The target is a bacterial transcriptional regulator of the HxlR family: MKKEDSTNSINKEFLHRVCKLNEGLDLISGRWKGIILIYISENINRFSLLKLALSDKITDQTLGRQLKELEKTNLIEKTFIPGFPARVDYNLTAAGAALLPILVTLDQWAEDHYPEKNDEKS

The starting binder is an antibody Fv with heavy and light variable domains: VH: QVQLVQSGAEVKKPGSSVKVSCKASGGNSAVPRDSWVRQAPGQGLEYLGYIYLIAGITRYNQKFKGRVTITADKSTSTAYMELSSLRSEDTAVYYCARDASLLRPYGLFHYWGQGTMVTVSS VL: DVVMTQSPLSLPVTLGQPASISCRSSQSLVDRYGDNNLYWFQQRPGQSPRRLIYKASDLDSGVPDRFSGSGSGTDFTLKISRVEAEDVGVYYCMQTLQSPPTFGQGTKLEIK

The predicted pose of the binder on its target:
Amino acid sequence: MKKEDSTNSINKEFLHRVCKLNEGLDLISGRWKGIILIYISENINRFSLLKLALSDKITDQTLGRQLKELEKTNLIEKTFIPGFPARVDYNLTAAGAALLPILVTLDQWAEDHYPEKNDEKS
Amino acid sequence: QVQLVQSGAEVKKPGSSVKVSCKASGGNSAVPRDSWVRQAPGQGLEYLGYIYLIAGITRYNQKFKGRVTITADKSTSTAYMELSSLRSEDTAVYYCARDASLLRPYGLFHYWGQGTMVTVSS
Amino acid sequence: DVVMTQSPLSLPVTLGQPASISCRSSQSLVDRYGDNNLYWFQQRPGQSPRRLIYKASDLDSGVPDRFSGSGSGTDFTLKISRVEAEDVGVYYCMQTLQSPPTFGQGTKLEIK
Repeated sequence: MKKEDSTNSINKEFLHRVCKLNEGLDLISGRWKGIILIYISENINRFSLLKLALSDKITDQTLGRQLKELEKTNLIEKTFIPGFPARVDYNLTAAGAALLPILVTLDQWAEDHYPEKNDEKS
Repeated sequence: QVQLVQSGAEVKKPGSSVKVSCKASGGNSAVPRDSWVRQAPGQGLEYLGYIYLIAGITRYNQKFKGRVTITADKSTSTAYMELSSLRSEDTAVYYCARDASLLRPYGLFHYWGQGTMVTVSS
Repeated sequence: DVVMTQSPLSLPVTLGQPASISCRSSQSLVDRYGDNNLYWFQQRPGQSPRRLIYKASDLDSGVPDRFSGSGSGTDFTLKISRVEAEDVGVYYCMQTLQSPPTFGQGTKLEIK
């Protein structure tokens, strides 16, 4: 009974030792976090702007959750802009900004190795 | 919002090289990509290659492999295109273009420089 | 390389009349998200190219609404509902789905 938990603990510790890669991938996991970071870097950096850019592909609840998770992991931060109405601007942290070259490199790698196929023949 | 200013016209002899600069101002993108396109007198547009300034990643049109080199100085937001082993058919206006966003298809080829005339004659 | 073929190559038009420019690609420009990777550029005499349309039909900010794009797959059309004097120039289609990006030959629009 305890052996199953002990085995899981050993495997988890091994993965932590081998793989900061896994921790990094978890920070940007899912279909939304990478693209949100890119949008914020391009000054699409308020909830309403992000929602418009992602359109009907994402719900308000999901977008809100993704932003909270990115803030919790210190990849983005908020700035409160007083006024009527008040608003929140999102900005990349130093850690978030340091991810941008990595994301661009990943995007280029995917384009090089998984180009759009030609389904139609002449 | 983004302005691209290119270096001045050049007259070159066959067999030499030319290096054209493209300096960006007024933008705030953290992931700028600059592309190079040329236009021979009275002719259409021809793509040369691009650079992601933040990552230094380049890709070239295979037609120009070995003759075109694209570099950047991200601290000055300046891209450079060098074309070597010049021939009379390389006489053209050379344009730089900057993407508005990494995200495709929306972002590509949005801002254009004024062009640089390169004349290759003996 | 993807070949982009425009027609007509020369398009004389009377002021106030519609204009239509065709662009055909040698292969489909639809990506896996269903978007057409097709652009239209305008180059006025003596000027740099200006992007008018992306995604085959999406108009860039600041482009007059008399311009419209349509089509999907391999066949695309740029339309000007009422040609104005400022519309004189050469119009290019471009694809970005396959590397390298490639342009059509251009269509020279003139007022007759």

The site spans two helical stretches of the target, Ile35 to Glu42 and Leu100 to Asp112, plus loop residues such as Asn43 and Glu116 to Asp119. Numbering runs sequentially along each chain, without an antibody scheme. All structures and binding effects here are computed predictions, plausible but unmeasured.

## Heavy Arg59 to Leu, light Arg32 to Lys

What happens when heavy Arg59 in CDR-H2 becomes Leu and light Arg32 in CDR-L1 becomes Lys? The starting design, our current lead, has no reliable placement on the target, so their contacts are unknown. The mutant scores below it, and neither mutation can be singled out.

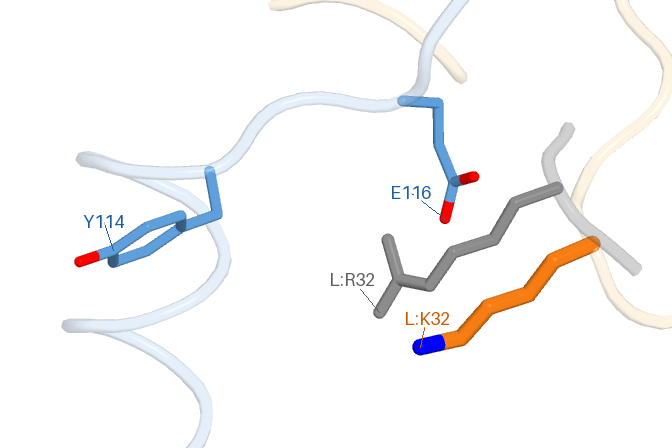
Light Arg32 to Lys, with the old side chain gray, the new one orange, and target Tyr114 and Glu116 blue. In every panel, a dashed line is a polar contact in that particular model; the discussion ignores those that don't recur across predictions.

## Heavy Leu102 to Arg, light Arg32 to Asn

How about heavy Leu102 to Arg in CDR-H3, together with light Arg32 to Asn? This moves a positive charge between loops, and the modelled interaction gets weaker. The pose is too uncertain to say why.

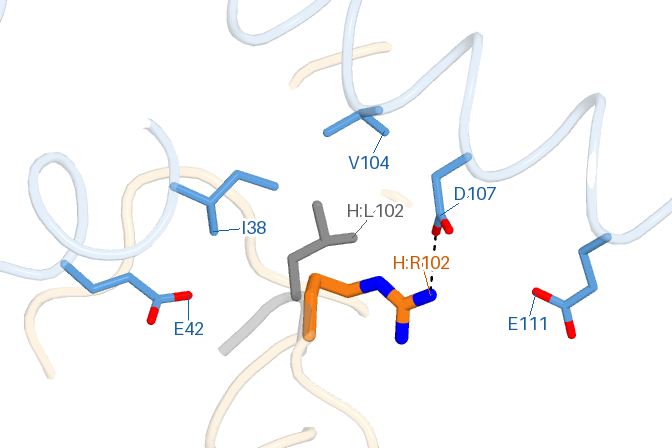
Heavy Leu102 to Arg, with target Ile38, Glu42, Val104, Asp107 and Glu111.

## Heavy Asn28 to Thr

Does heavy Asn28 to Thr, an exchange of small polar residues in CDR-H1, matter? The mutant comes out about level with the current lead, still without a dependable pose, and Asn stays.

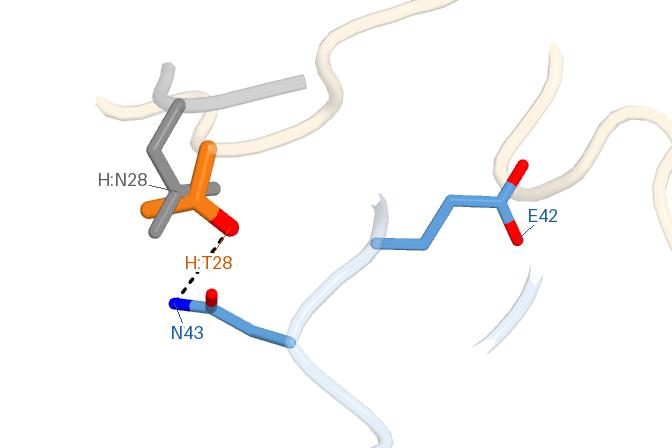
Heavy Asn28 to Thr, with target Glu42 and Asn43.

## Heavy Leu102 to Arg

What does heavy Leu102 to Arg do alone? The prediction hardly moves, and Leu stays. This suggests that the earlier double mutant suffered from light Arg32 to Asn, by itself or in combination.

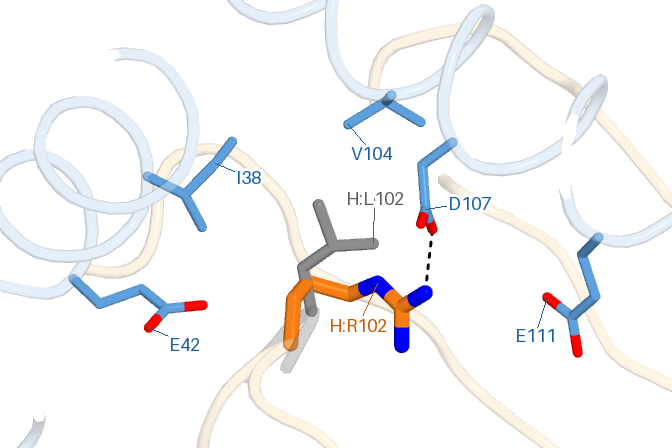
Heavy Leu102 to Arg, with target Ile38, Glu42, Val104, Asp107 and Glu111.

## Light Gln27 to Asn

What if light Gln27 in CDR-L1 becomes Asn, the same amide on a shorter stem? The result is much the same, the placement remains unsettled, and the mutation is dropped.

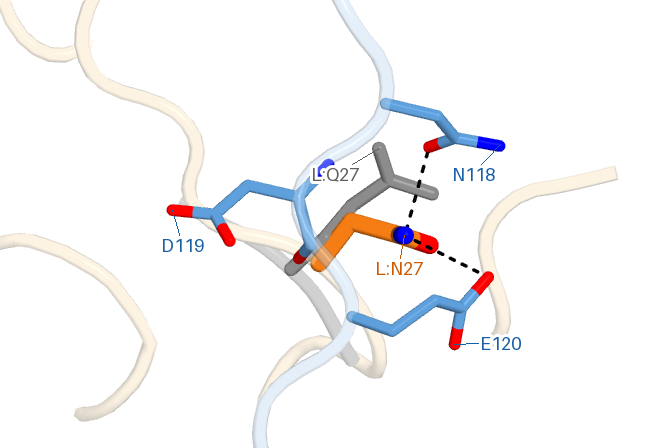
Light Gln27 to Asn, with target Asn118, Asp119 and Glu120.

## Heavy Tyr50 to Ile

How does heavy Tyr50 to Ile fare, trading a ring and hydroxyl in CDR-H2 for a branched hydrocarbon? It scores below the current lead, with no trustworthy contacts to explain the loss.

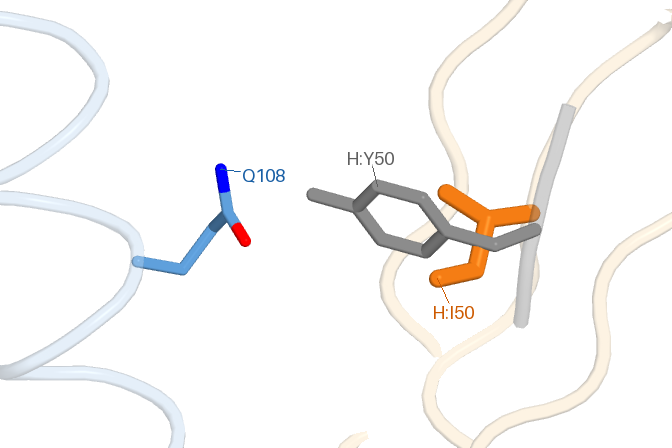
Heavy Tyr50 to Ile, with target Gln108.

## Light Ser99 to Lys

What comes of light Ser99 to Lys in CDR-L3, where the serine has no established partner? The modelled interaction gets stronger, and this mutant becomes the current lead. A credible pose emerges, with the lysine lying against target Glu111 and forming salt bridges to Glu111 and Asp112. A long, positive side chain probably anchors the binder on this acidic pair.

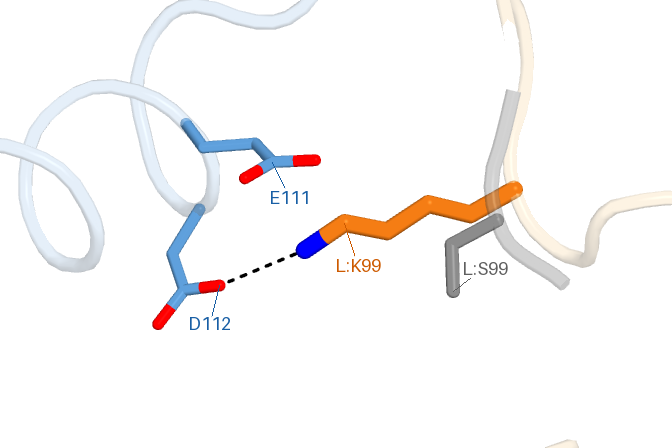
Light Ser99 to Lys, with target Glu111 and Asp112.

## Heavy Leu103 to Phe

Heavy Leu103 in CDR-H3 rests against target Tyr39. What if it becomes Phe? The mutant scores above the current lead and replaces it. The ring touches target Ile35, Ile38 and Glu42 as well as Tyr39, likely covering this largely hydrophobic patch more fully. Other contacts shift too: heavy Ile54 meets target Leu100, while light Ser28 leaves target Asp119.

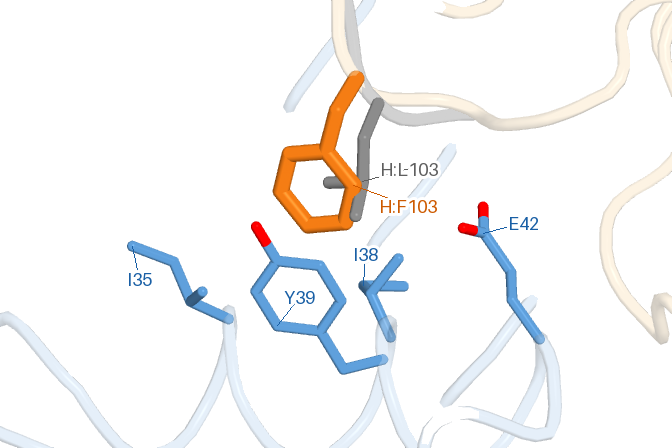
Heavy Leu103 to Phe, with target Ile35, Ile38, Tyr39 and Glu42.

## Heavy Tyr52 to Ile

Heavy Tyr52 in CDR-H2 lies on target Val104 and Gln108. How does Ile compare? The modelled interaction strengthens, and the mutation is carried forward. Ile touches the same residues, so its own contacts don't explain the gain. The smaller side chain may let its neighbours settle differently: heavy Ala55 now reaches target Val104, and heavy Phe103 exchanges target Tyr39 for Asp107.

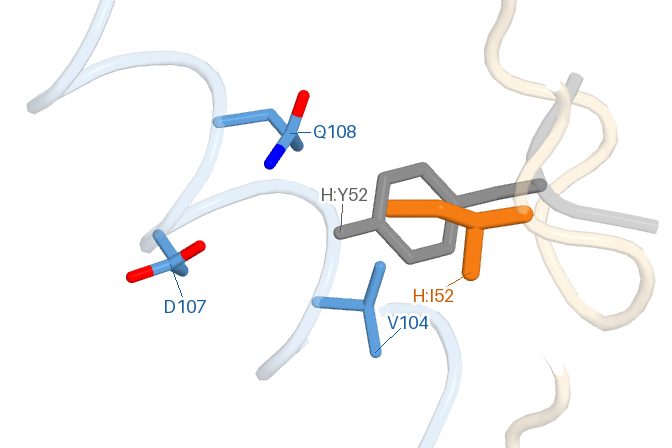
Heavy Tyr52 to Ile, with target Val104, Asp107 and Gln108.

## Light Gln98 to Lys

Light Gln98 hydrogen bonds to the backbone of target Glu116. Does Lys change things? The mutant roughly ties with the current lead, so Gln stays. Lys bonds to the backbone of target Glu116 and Lys117 and touches Asn118, but extra contacts on this possibly mobile tail seem to add little.

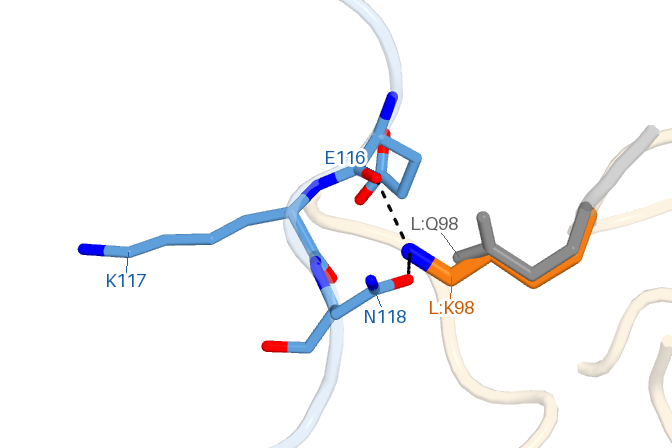
Light Gln98 to Lys, with target Glu116, Lys117 and Asn118.

## Light Lys99 to Asn

In the current lead, light Lys99 leans on target Glu111 and pairs with Asp112. What does Asn do here? The modelled interaction weakens, and Lys is retained. Asn hydrogen bonds to Glu111 but cannot form a salt bridge. With both Ser and Asn trailing Lys, charge and reach appear to matter more than polarity alone.

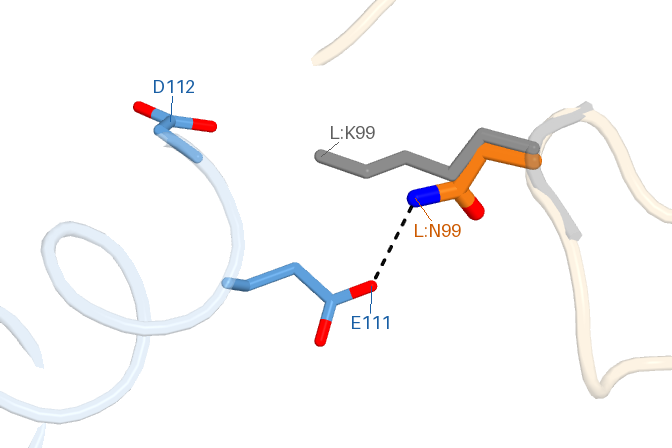
Light Lys99 to Asn, with target Glu111 and Asp112.

## Light Leu97 to Tyr

Light Leu97 sits against target Glu116. What about Tyr in its place? The mutant scores about even and is not kept. Tyr touches the same glutamate, so the larger ring apparently finds little more to grip.

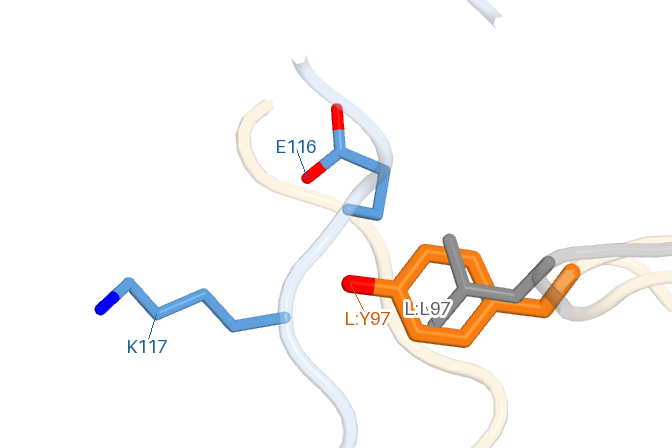
Light Leu97 to Tyr, with target Glu116 and Lys117.

## Heavy Phe103 to Val

Heavy Phe103 now contacts target Ile35, Ile38 and Asp107. What happens with Val? It scores below the current lead, so Phe remains. Val touches target Ile35 and Tyr39 but misses Ile38, and a new salt bridge from heavy Arg104 to target Glu111 does not make up the difference. Leu also missed Ile38, suggesting that this patch suits a broad aromatic ring.

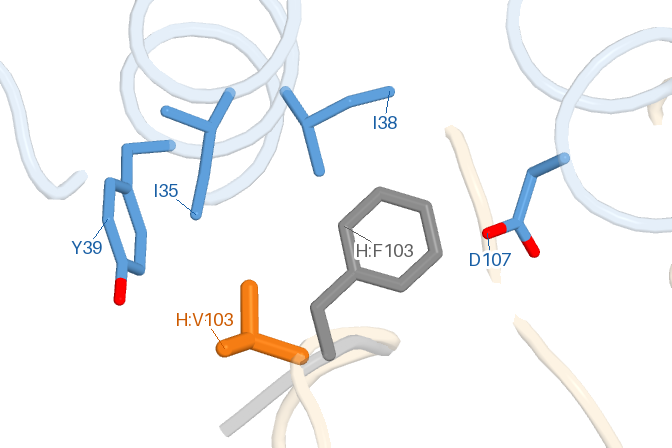
Heavy Phe103 to Val, with target Ile35, Ile38, Tyr39 and Asp107.

## Heavy Tyr50 to Leu

Heavy Tyr50 both presses against target Gln108 and hydrogen bonds to it. How does Leu perform? The modelled interaction gets weaker, and Tyr stays. Leu makes no lasting contact with the target. Like Ile earlier, it lacks tyrosine's length and hydroxyl, which plausibly accounts for both losses.

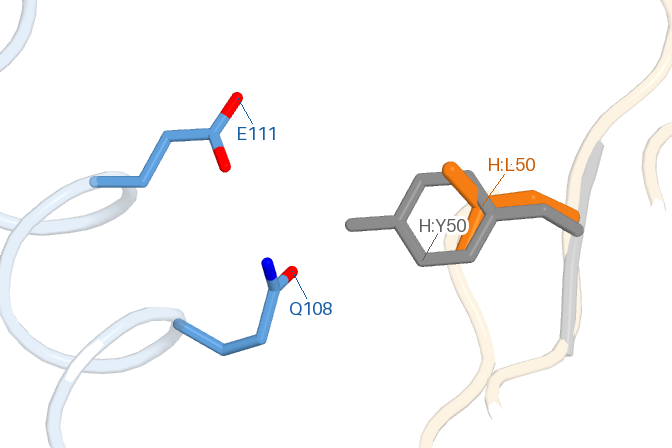
Heavy Tyr50 to Leu, with target Gln108 and Glu111.

## Heavy Leu53 to Pro, heavy Leu102 to Phe

Heavy Leu53 has no consistent target contact, while heavy Leu102 hydrogen bonds through its backbone to target Glu42. What if they become Pro and Phe, respectively? The mutant scores above the current lead, and both mutations are kept.

Phe102 preserves the backbone bond and nestles against target Ile38, Val104 and Asp107, bridging the two helical stretches. Heavy Phe103 moves from target Asp107 back to Tyr39, and heavy Arg104 gains a salt bridge to Asp107. The new packing is a plausible cause, but Pro53, though still without a stable contact, could help by shaping its loop. Neither mutation is tested alone, so the credit cannot be assigned.

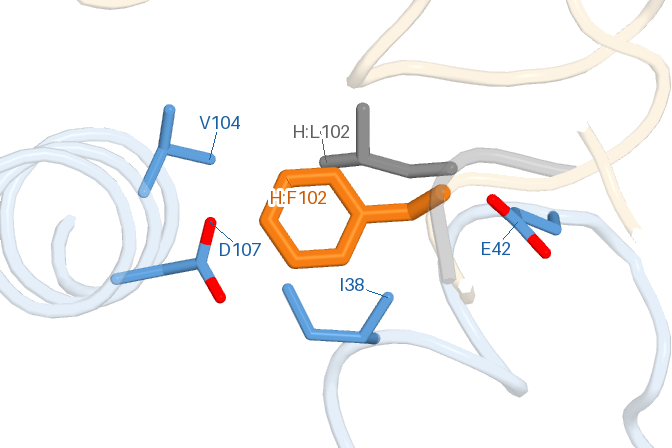
Heavy Leu102 to Phe, with target Ile38, Glu42, Val104 and Asp107.

## What this target wants

The best design overall is: VH: QVQLVQSGAEVKKPGSSVKVSCKASGGNSAVPRDSWVRQAPGQGLEYLGYIIPIAGITRYNQKFKGRVTITADKSTSTAYMELSSLRSEDTAVYYCARDASFFRPYGLFHYWGQGTMVTVSS VL: DVVMTQSPLSLPVTLGQPASISCRSSQSLVDRYGDNNLYWFQQRPGQSPRRLIYKASDLDSGVPDRFSGSGSGTDFTLKISRVEAEDVGVYYCMQTLQKPPTFGQGTKLEIK

It carries heavy Ile52, Pro53, Phe102 and Phe103 plus light Lys99, and it scores far above the start, with a confidently predicted interface.

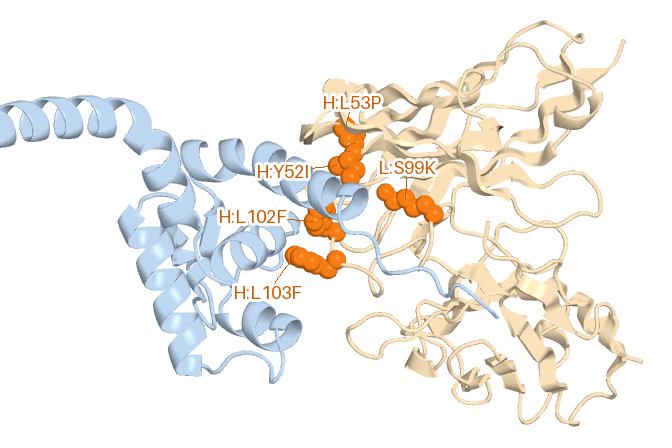
The final complex, with the target pale blue, the binder pale orange, and side chains that differ from the start as orange spheres.

The predictions favor a hydrophobic centre. Heavy Phe103 covers target Ile35, Ile38 and Tyr39, and heavy Phe102 packs beside it, though its individual contribution is unknown. Heavy position 52 prefers compact Ile to Tyr, joining heavy Val31, Ile54, Ala55 and Ile57 along the target helix from Leu100 to Gln108.

Around that centre, they favor tyrosine at heavy 50 to hydrogen bond with target Gln108, and a long, positive side chain at light 99. Together with heavy Arg59 and Arg104, that lysine complements the target's acidic Asp107, Glu111 and Asp112.

They argue against smaller aliphatic residues at heavy 50 or 103, and against short, neutral ones at light 99. The mutations tried at light 27, 97 and 98, which face the target's tail in the final model, leave predicted binding about where it is.